Mutating a minibinder against a Marinobacter fasciclin-repeat protein

The target, an uncharacterized Marinobacter surface protein containing fasciclin (FAS1) repeats, or possibly one domain of it: MSIKNLAIALIATVGFSVTAQADHHKGDGMKDGPTITDIVVNSDQHTTLETAVVEAGLADTLAGKGPFTVFAPTDAAFAALPEGTLKTLLMPENQDKLQGILTYHVVEGKVSADKLLGLIETGETMYEVTTMNGEIVARTEGGAVTLEDAQGNRVTVTMTDIEASNGVVHVIDGVLLP

The starting design, a 73-residue minibinder: DQKEFVRDLREMRRASVREIKRLIARGMRDPKEIVRRTMAEIRRKFPDQSEATYAVIERVAQLYARHYLRRAR

The predicted pose of the binder on its target:
Amino acid sequence: MSIKNLAIALIATVGFSVTAQADHHKGDGMKDGPTITDIVVNSDQHTTLETAVVEAGLADTLAGKGPFTVFAPTDAAFAALPEGTLKTLLMPENQDKLQGILTYHVVEGKVSADKLLGLIETGETMYEVTTMNGEIVARTEGGAVTLEDAQGNRVTVTMTDIEASNGVVHVIDGVLLP
Amino acid sequence: DQKEFVRDLREMRRASVREIKRLIARGMRDPKEIVRRTMAEIRRKFPDQSEATYAVIERVAQLYARHYLRRAR
Repeated sequence: MSIKNLAIALIATVGFSVTAQADHHKGDGMKDGPTITDIVVNSDQHTTLETAVVEAGLADTLAGKGPFTVFAPTDAAFAALPEGTLKTLLMPENQDKLQGILTYHVVEGKVSADKLLGLIETGETMYEVTTMNGEIVARTEGGAVTLEDAQGNRVTVTMTDIEASNGVVHVIDGVLLP
Repeated sequence: DQKEFVRDLREMRRASVREIKRLIARGMRDPKEIVRRTMAEIRRKFPDQSEATYAVIERVAQLYARHYLRRAR
């Protein structure tokens, strides 16, 4: 990965089929690649998530050993929250609530898109994913994976399998609320 | 409006990174001074933000200062 534009590479090829002939040496020895925190820090579309991770005090956690799976809302997803919600969550007195929301997007373990699709199929139509702060329900709708949060909101996984040295990132178009 | 706030965060982040890189390129290596000067620039360029917003940006700037100082070594 000689290019400092890792965020752009995340868009283009993300684990699809290009199979990474460019990544022949990346077996499970990805310890020298970017962490989940590095991916978020370098993404121009996840500036709000980066800010939230810093304010919640989770930057070091998501740079840790993992493996982690992170469902990463875009800046547009955060902008779609009810008016005033984001500013309120970023206040220091709401750090515990912010931590709760962010850990609701984190799963211990590496859950690839293929694994998630297999789990949904085994559950016939849905699979309950246990995050660090509660459960979300994964389904397949229209060829895409959707996630339903505890509030009954559904979001769509728009990009999958962004590989990190300590896990995997999936991009979502809404913020999950516990 | 919240779309405007998200846009402002992105612009302040970009300006922060630009200023931090500039200070390091001119030889500055003290992370607290880098953050202090960066925040002075942010307040000048974006004068209509709340103190709560500036505090948020300052904490993010601390992360960037550490990140870019490592790369300068």

The site is largely helical. Binder helix 1 runs from the target stretch between Phe78 and Leu90 toward the target's acidic Asp44, Glu50 and Asp75, while helix 3 lies over target Val41, Thr51, Val54 and Glu55. All structures and binding outcomes here come from computation rather than experiment. Each variant mutates the best binder so far, the incumbent, and is compared with it.

Q: What does p.Gln2Met do at the start of helix 1?

A: It is predicted to impair binding severely. Gln2 hydrogen-bonds to the backbone of target Phe78, Ala79, Leu81, Pro82, Thr85 and Leu86. Methionine has similar reach but no amide, which probably explains why the variant cannot be placed reliably on the target.

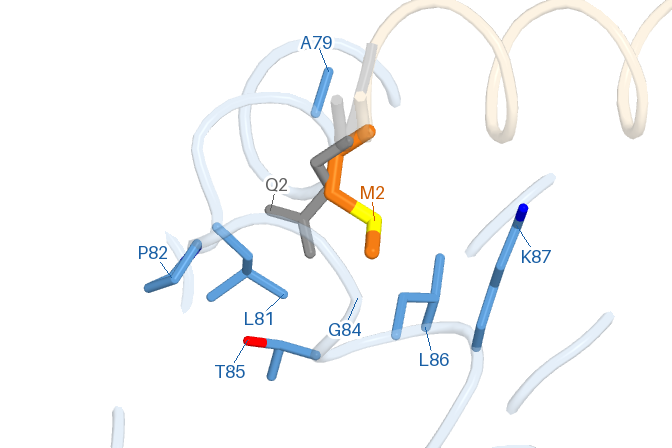
The p.Gln2Met site, with the old side chain gray, the new one orange and target residues, including Ala79, Leu81 and Leu86, blue. Dashes in these pictures mark polar contacts in a single prediction; the description keeps to bonds found in a majority of the models.

Q: How does p.Arg14Met, further along helix 1, fare?

A: Predicted affinity holds steady, and the starting design stays. Arg14's salt bridge to target Asp44 disappears, as does binder Arg10's to target Asp75, while binder Leu63 gains contact with target Val41. The Arg14 bridge appears dispensable.

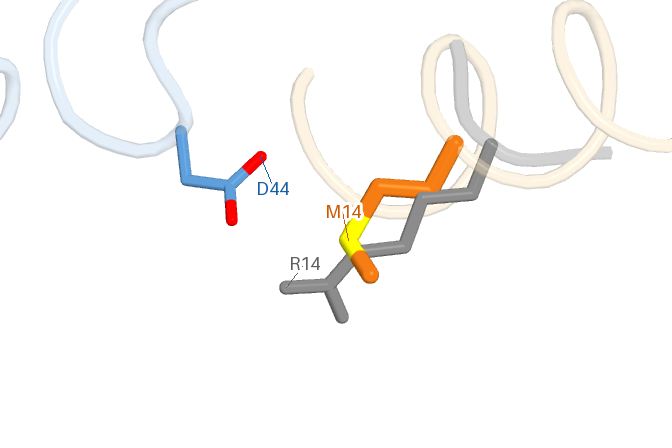
The p.Arg14Met site beside target Asp44.

Q: What follows from p.Gln2Leu?

A: Predicted affinity decreases sharply, and no credible complex emerges. Leucine could in principle rest against target Leu81 and Leu86, but its side chain cannot replace glutamine's hydrogen bonds.

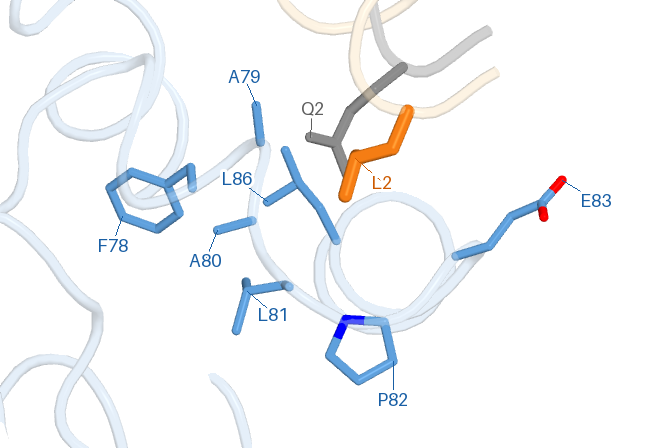
The p.Gln2Leu site with target Phe78, Leu81 and Leu86.

Q: What is the effect of p.Ala52Phe in helix 3?

A: It is predicted to boost binding, and this variant becomes the incumbent. Alanine makes no lasting contact, whereas the ring reaches target Leu90 and Met91, plausibly burying their hydrophobic surface. Elsewhere, binder Leu63 meets target Val41 and Val54 and binder His67 hydrogen-bonds to target Asp38, although binder Arg13 loses its salt bridge to target Glu50.

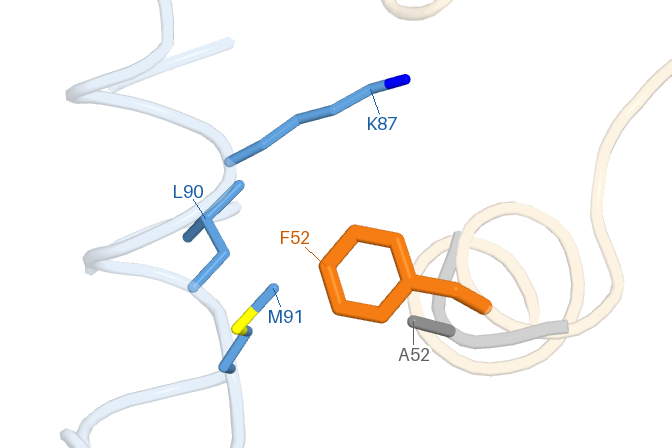
The p.Ala52Phe site with target Lys87, Leu90 and Met91.

Q: What happens with p.Asp1Ser at the amino terminus?

A: Predicted binding is essentially unchanged, so the mutation is left out. Either residue only grazes target Glu83, which suggests there is little charge repulsion to relieve.

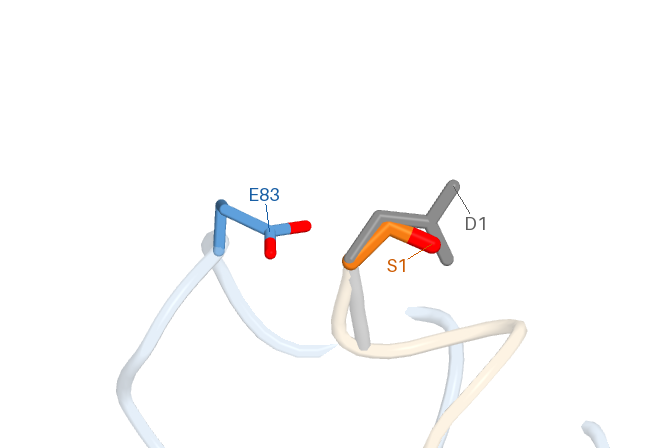
The p.Asp1Ser site beside target Glu83.

Q: How does p.Phe52Met compare with the incumbent?

A: It is predicted to diminish binding, so Phe52 stays. Methionine gives up target Leu90 and Met91 and merely brushes target Lys87, though binder Leu63 adds contact with target Glu50. A flexible chain seems to cover this patch less well than a broad ring.

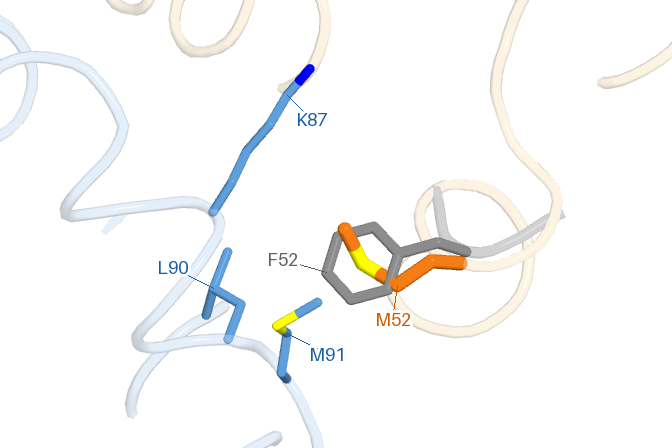
The p.Phe52Met site with target Lys87, Leu90 and Met91.

Q: What comes of p.Asp1Glu + p.Val6Ala + p.Leu9Ala + p.Leu63Tyr?

A: Predicted affinity decreases greatly, and the binder's placement becomes uncertain. In the incumbent, Val6 rests on target Asp75 and Ala79, Leu63 rests on target Thr37, Val41 and Val54, and Asp1 and Leu9 hardly reach the target. The alanines may remove support while tyrosine crowds helix 3, but their effects cannot be separated.

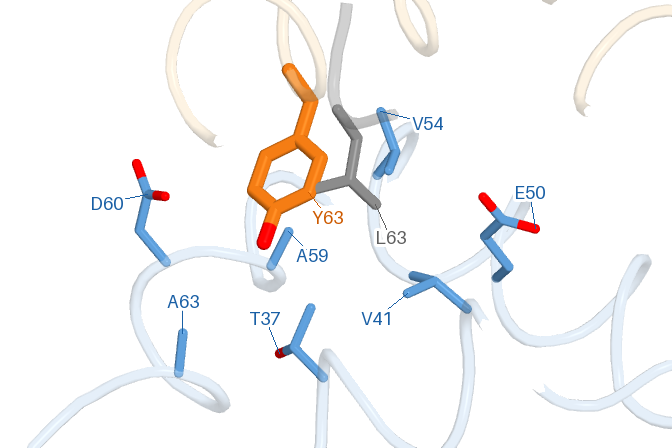
The p.Leu63Tyr site with target Thr37, Val41 and Val54.

Q: What does p.Arg13Lys do in helix 1?

A: It is predicted to improve binding greatly and is carried forward. Arginine forms a salt bridge with target Asp44, whereas lysine pairs with and lies against target Glu50. Lysine keeps the contact with target Thr47 and the hydrogen bond to target Val41's backbone, and adds one to target Ser43's backbone, while binder Arg10 leaves Thr47. The charge is unchanged, so the compact ammonium group probably fits these oxygens better.

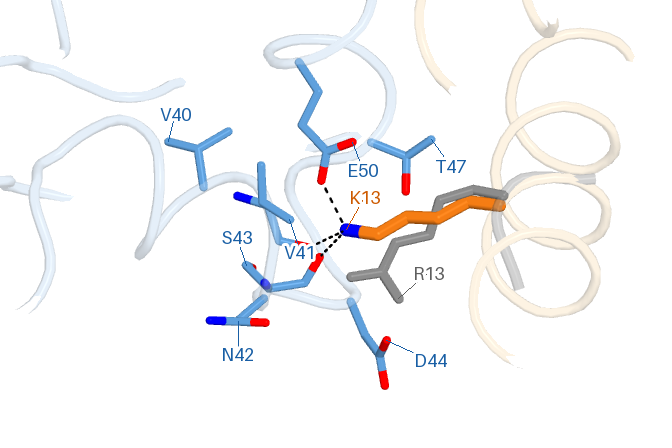
The p.Arg13Lys site with target Val41, Ser43, Asp44 and Glu50.

Q: How does p.Ala55Arg in helix 3 fare?

A: Predicted affinity stays level, and alanine is retained. Where alanine has no stable partner, arginine forms a salt bridge with target Glu55 and touches target Pro92, and binder Arg10 regains target Thr47. The cost of desolvating and ordering a long side chain may cancel these gains.

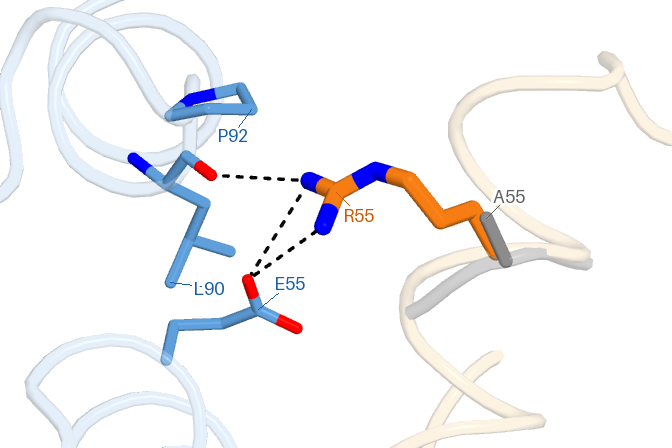
The p.Ala55Arg site with target Glu55, Leu90 and Pro92.

Q: What follows from p.Asp1Leu + p.Lys3Arg + p.Leu9Phe + p.Leu63Ile?

A: The set is predicted to impair binding severely, leaving no dependable docking. Of the replaced residues, only Leu63 makes firm contact, with target Thr37, Val41 and Val54. Isoleucine's different branching or phenylalanine's bulk might disturb the fit, but the contacts do not identify a cause.

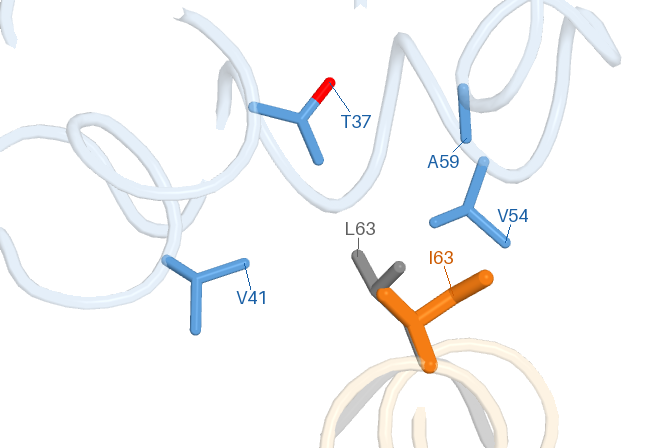
The p.Leu63Ile site, overlaid on the earlier design's pose, with target Thr37, Val41 and Val54.

Q: What about p.Phe5Glu + p.Arg10Tyr + p.Leu63Trp + p.Arg71Trp?

A: Predicted affinity decreases steeply. Phe5 nestles against target Leu86, Lys87 and Leu90, a largely hydrophobic surface that glutamate scarcely reaches. Tyr10 touches target Asp44 but lacks arginine's hydrogen bond to that backbone and its salt bridge to target Asp75. Trp63 keeps leucine's partners and adds target Ala59, Trp71 forfeits a salt bridge to target Asp38, and binder His67 loses target Asp38 and Val41. Any of these losses may contribute.

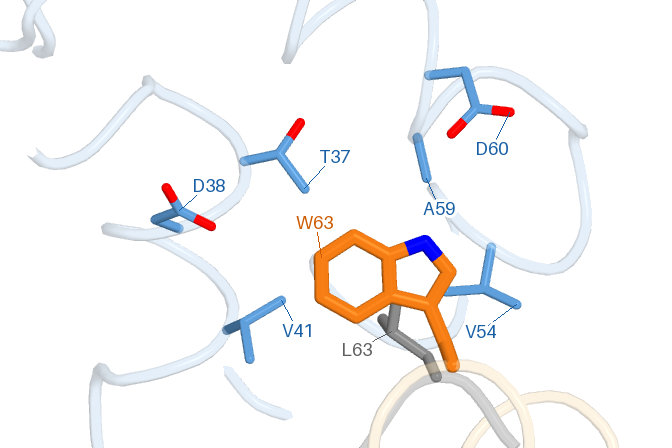
The p.Leu63Trp site with target Thr37, Val41, Val54 and Ala59.

Q: What does p.Asp1Ser do now that the binder carries Lys13?

A: Again predicted binding hardly moves, and the incumbent stands. Both side chains remain at the fringe of target Glu83.

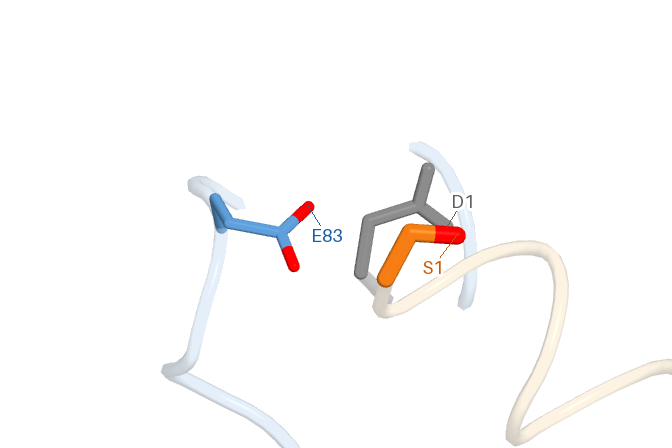
The p.Asp1Ser site next to target Glu83.

Q: What is the effect of p.Arg71Ala, late in helix 3?

A: Predicted affinity is about the same, and the mutation is not kept. Alanine loses the salt bridge to target Asp38 and gains nothing, suggesting that this ion pair contributes little.

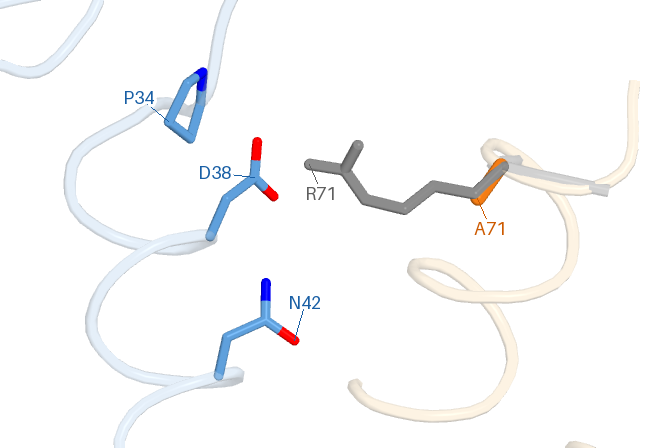
The p.Arg71Ala site with target Pro34, Asp38 and Asn42.

Q: How does p.Gln2Val + p.Val6Phe + p.Leu9His + p.Phe52Tyr fare?

A: It is predicted to diminish binding drastically, with no trustworthy bound arrangement. Losing Gln2's hydrogen bonds could suffice, given the earlier single mutations. However, the variant also enlarges Val6 beside target Asp75 and Ala79, makes the lightly engaged position 9 polar, and adds a hydroxyl to the ring facing target Leu90 and Met91.

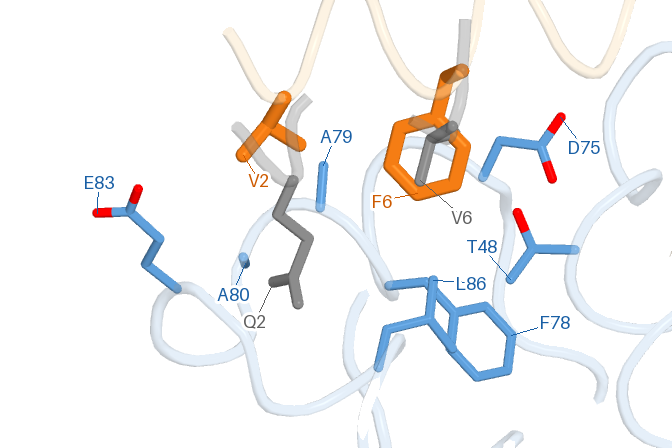
The p.Gln2Val + p.Val6Phe sites with target Asp75, Ala79 and Leu86.

Q: What happens with p.Gln2His?

A: Predicted affinity decreases sharply. Histidine still sits among target Ala79, Leu81, Glu83 and Leu86, and binder Arg10 picks up target Thr47, but of glutamine's hydrogen bonds only that to target Leu81's backbone survives. Polarity alone seems insufficient without the amide's geometry.

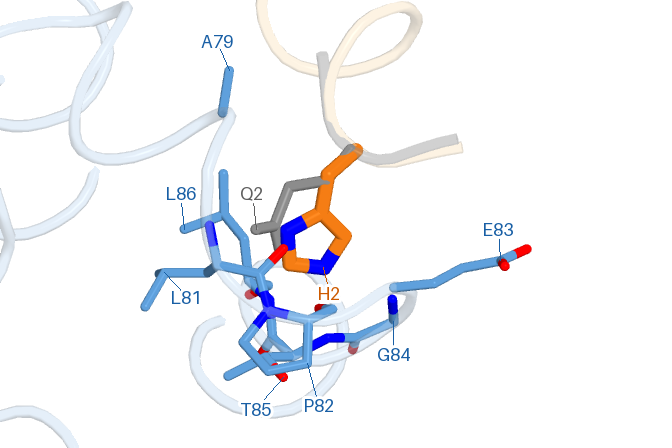
The p.Gln2His site with target Ala79, Leu81, Glu83 and Leu86.

Q: What comes of p.Asp1Ser + p.Val56Leu + p.Tyr64Asp + p.Arg73Gln?

A: Predicted affinity increases greatly, and all four mutations enter the incumbent. Val56 touches only target Glu55, while the longer leucine also reaches target Thr51 and Leu90. That packing is a plausible cause, though no variant isolates it. Ser1 still skims target Glu83, and position 73 stays out of contact.

Asp64 abandons tyrosine's contacts with target Val41 and Glu50, including a hydrogen bond, and puts a negative charge near that glutamate, so it may simply be tolerated. Binder Gln2 gains a hydrogen bond to target Gly84's backbone and binder Leu63 reaches target Ala59, while binder Lys13 and Val60 release target Ser43 and Val54, respectively.

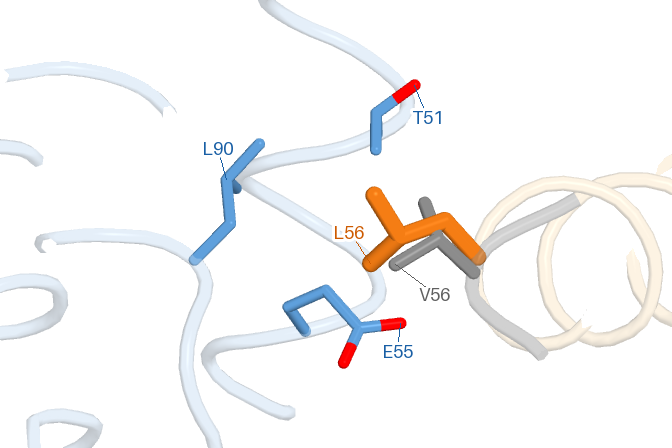
The p.Val56Leu site with target Thr51, Glu55 and Leu90.

Q: What does p.Gln2Val + p.Phe5Ile + p.Val6Ile + p.Arg59Gln do?

A: The combination is predicted to impair binding severely, and no convincing complex forms. It removes Gln2's amide and Arg59's salt bridge to target Glu55, and reshapes the side chains facing target Ala79, Leu86 and Leu90. Position 2 is the likeliest cause, although the others may share it.

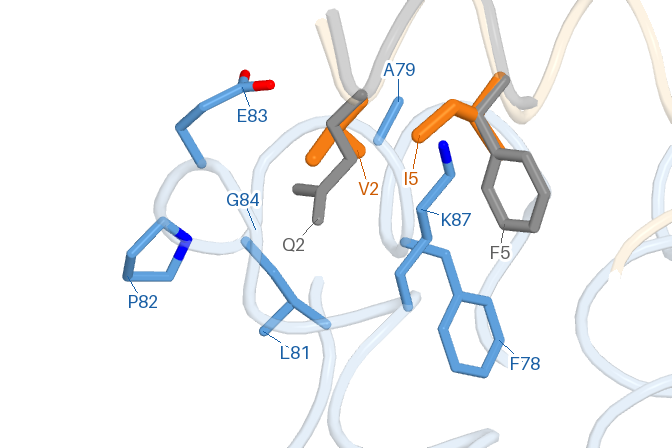
The p.Gln2Val + p.Phe5Ile sites, overlaid on the earlier design's pose, with target Ala79, Leu81 and Lys87.

The best design overall carries p.Asp1Ser + p.Arg13Lys + p.Ala52Phe + p.Val56Leu + p.Tyr64Asp + p.Arg73Gln. Its interface is confidently modelled, and its predicted binding is far better than the starting design's.

Its sequence: SQKEFVRDLREMKRASVREIKRLIARGMRDPKEIVRRTMAEIRRKFPDQSEFTYALIERVAQLDARHYLRRAQ

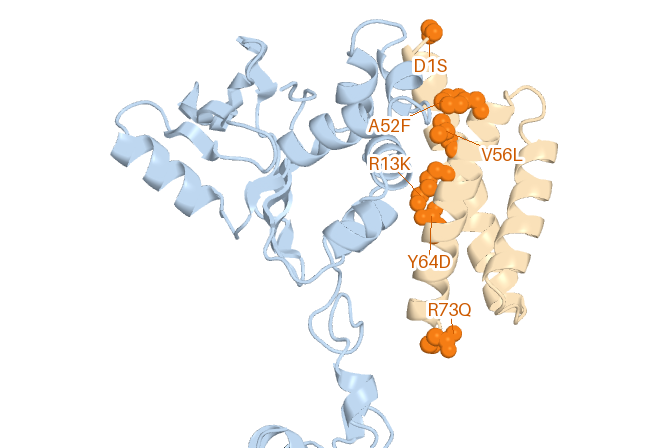
The whole final complex, with the target pale blue, the binder pale orange and side chains that differ from the start as orange spheres.

On binder helix 1, the predictions favor glutamine at position 2, bonded to the target backbone between Ala79 and Leu86, and lysine over arginine at 13, paired with target Glu50. On helix 3, they favor phenylalanine over alanine or methionine at 52, against target Leu90 and Met91, and, less certainly, leucine at 56. Hydrophobic Phe5, Val6 and Leu63 and positively charged Arg10 and Arg59 also carry the binder's side of the interface, though they are changed only in groups.

The predictions argue most strongly against replacing Gln2, whether with a hydrophobic residue or histidine, and also against the grouped changes involving binder positions 5, 6, 9 and 63. They offer little reward for salt bridges from binder positions 14, 55 or 71.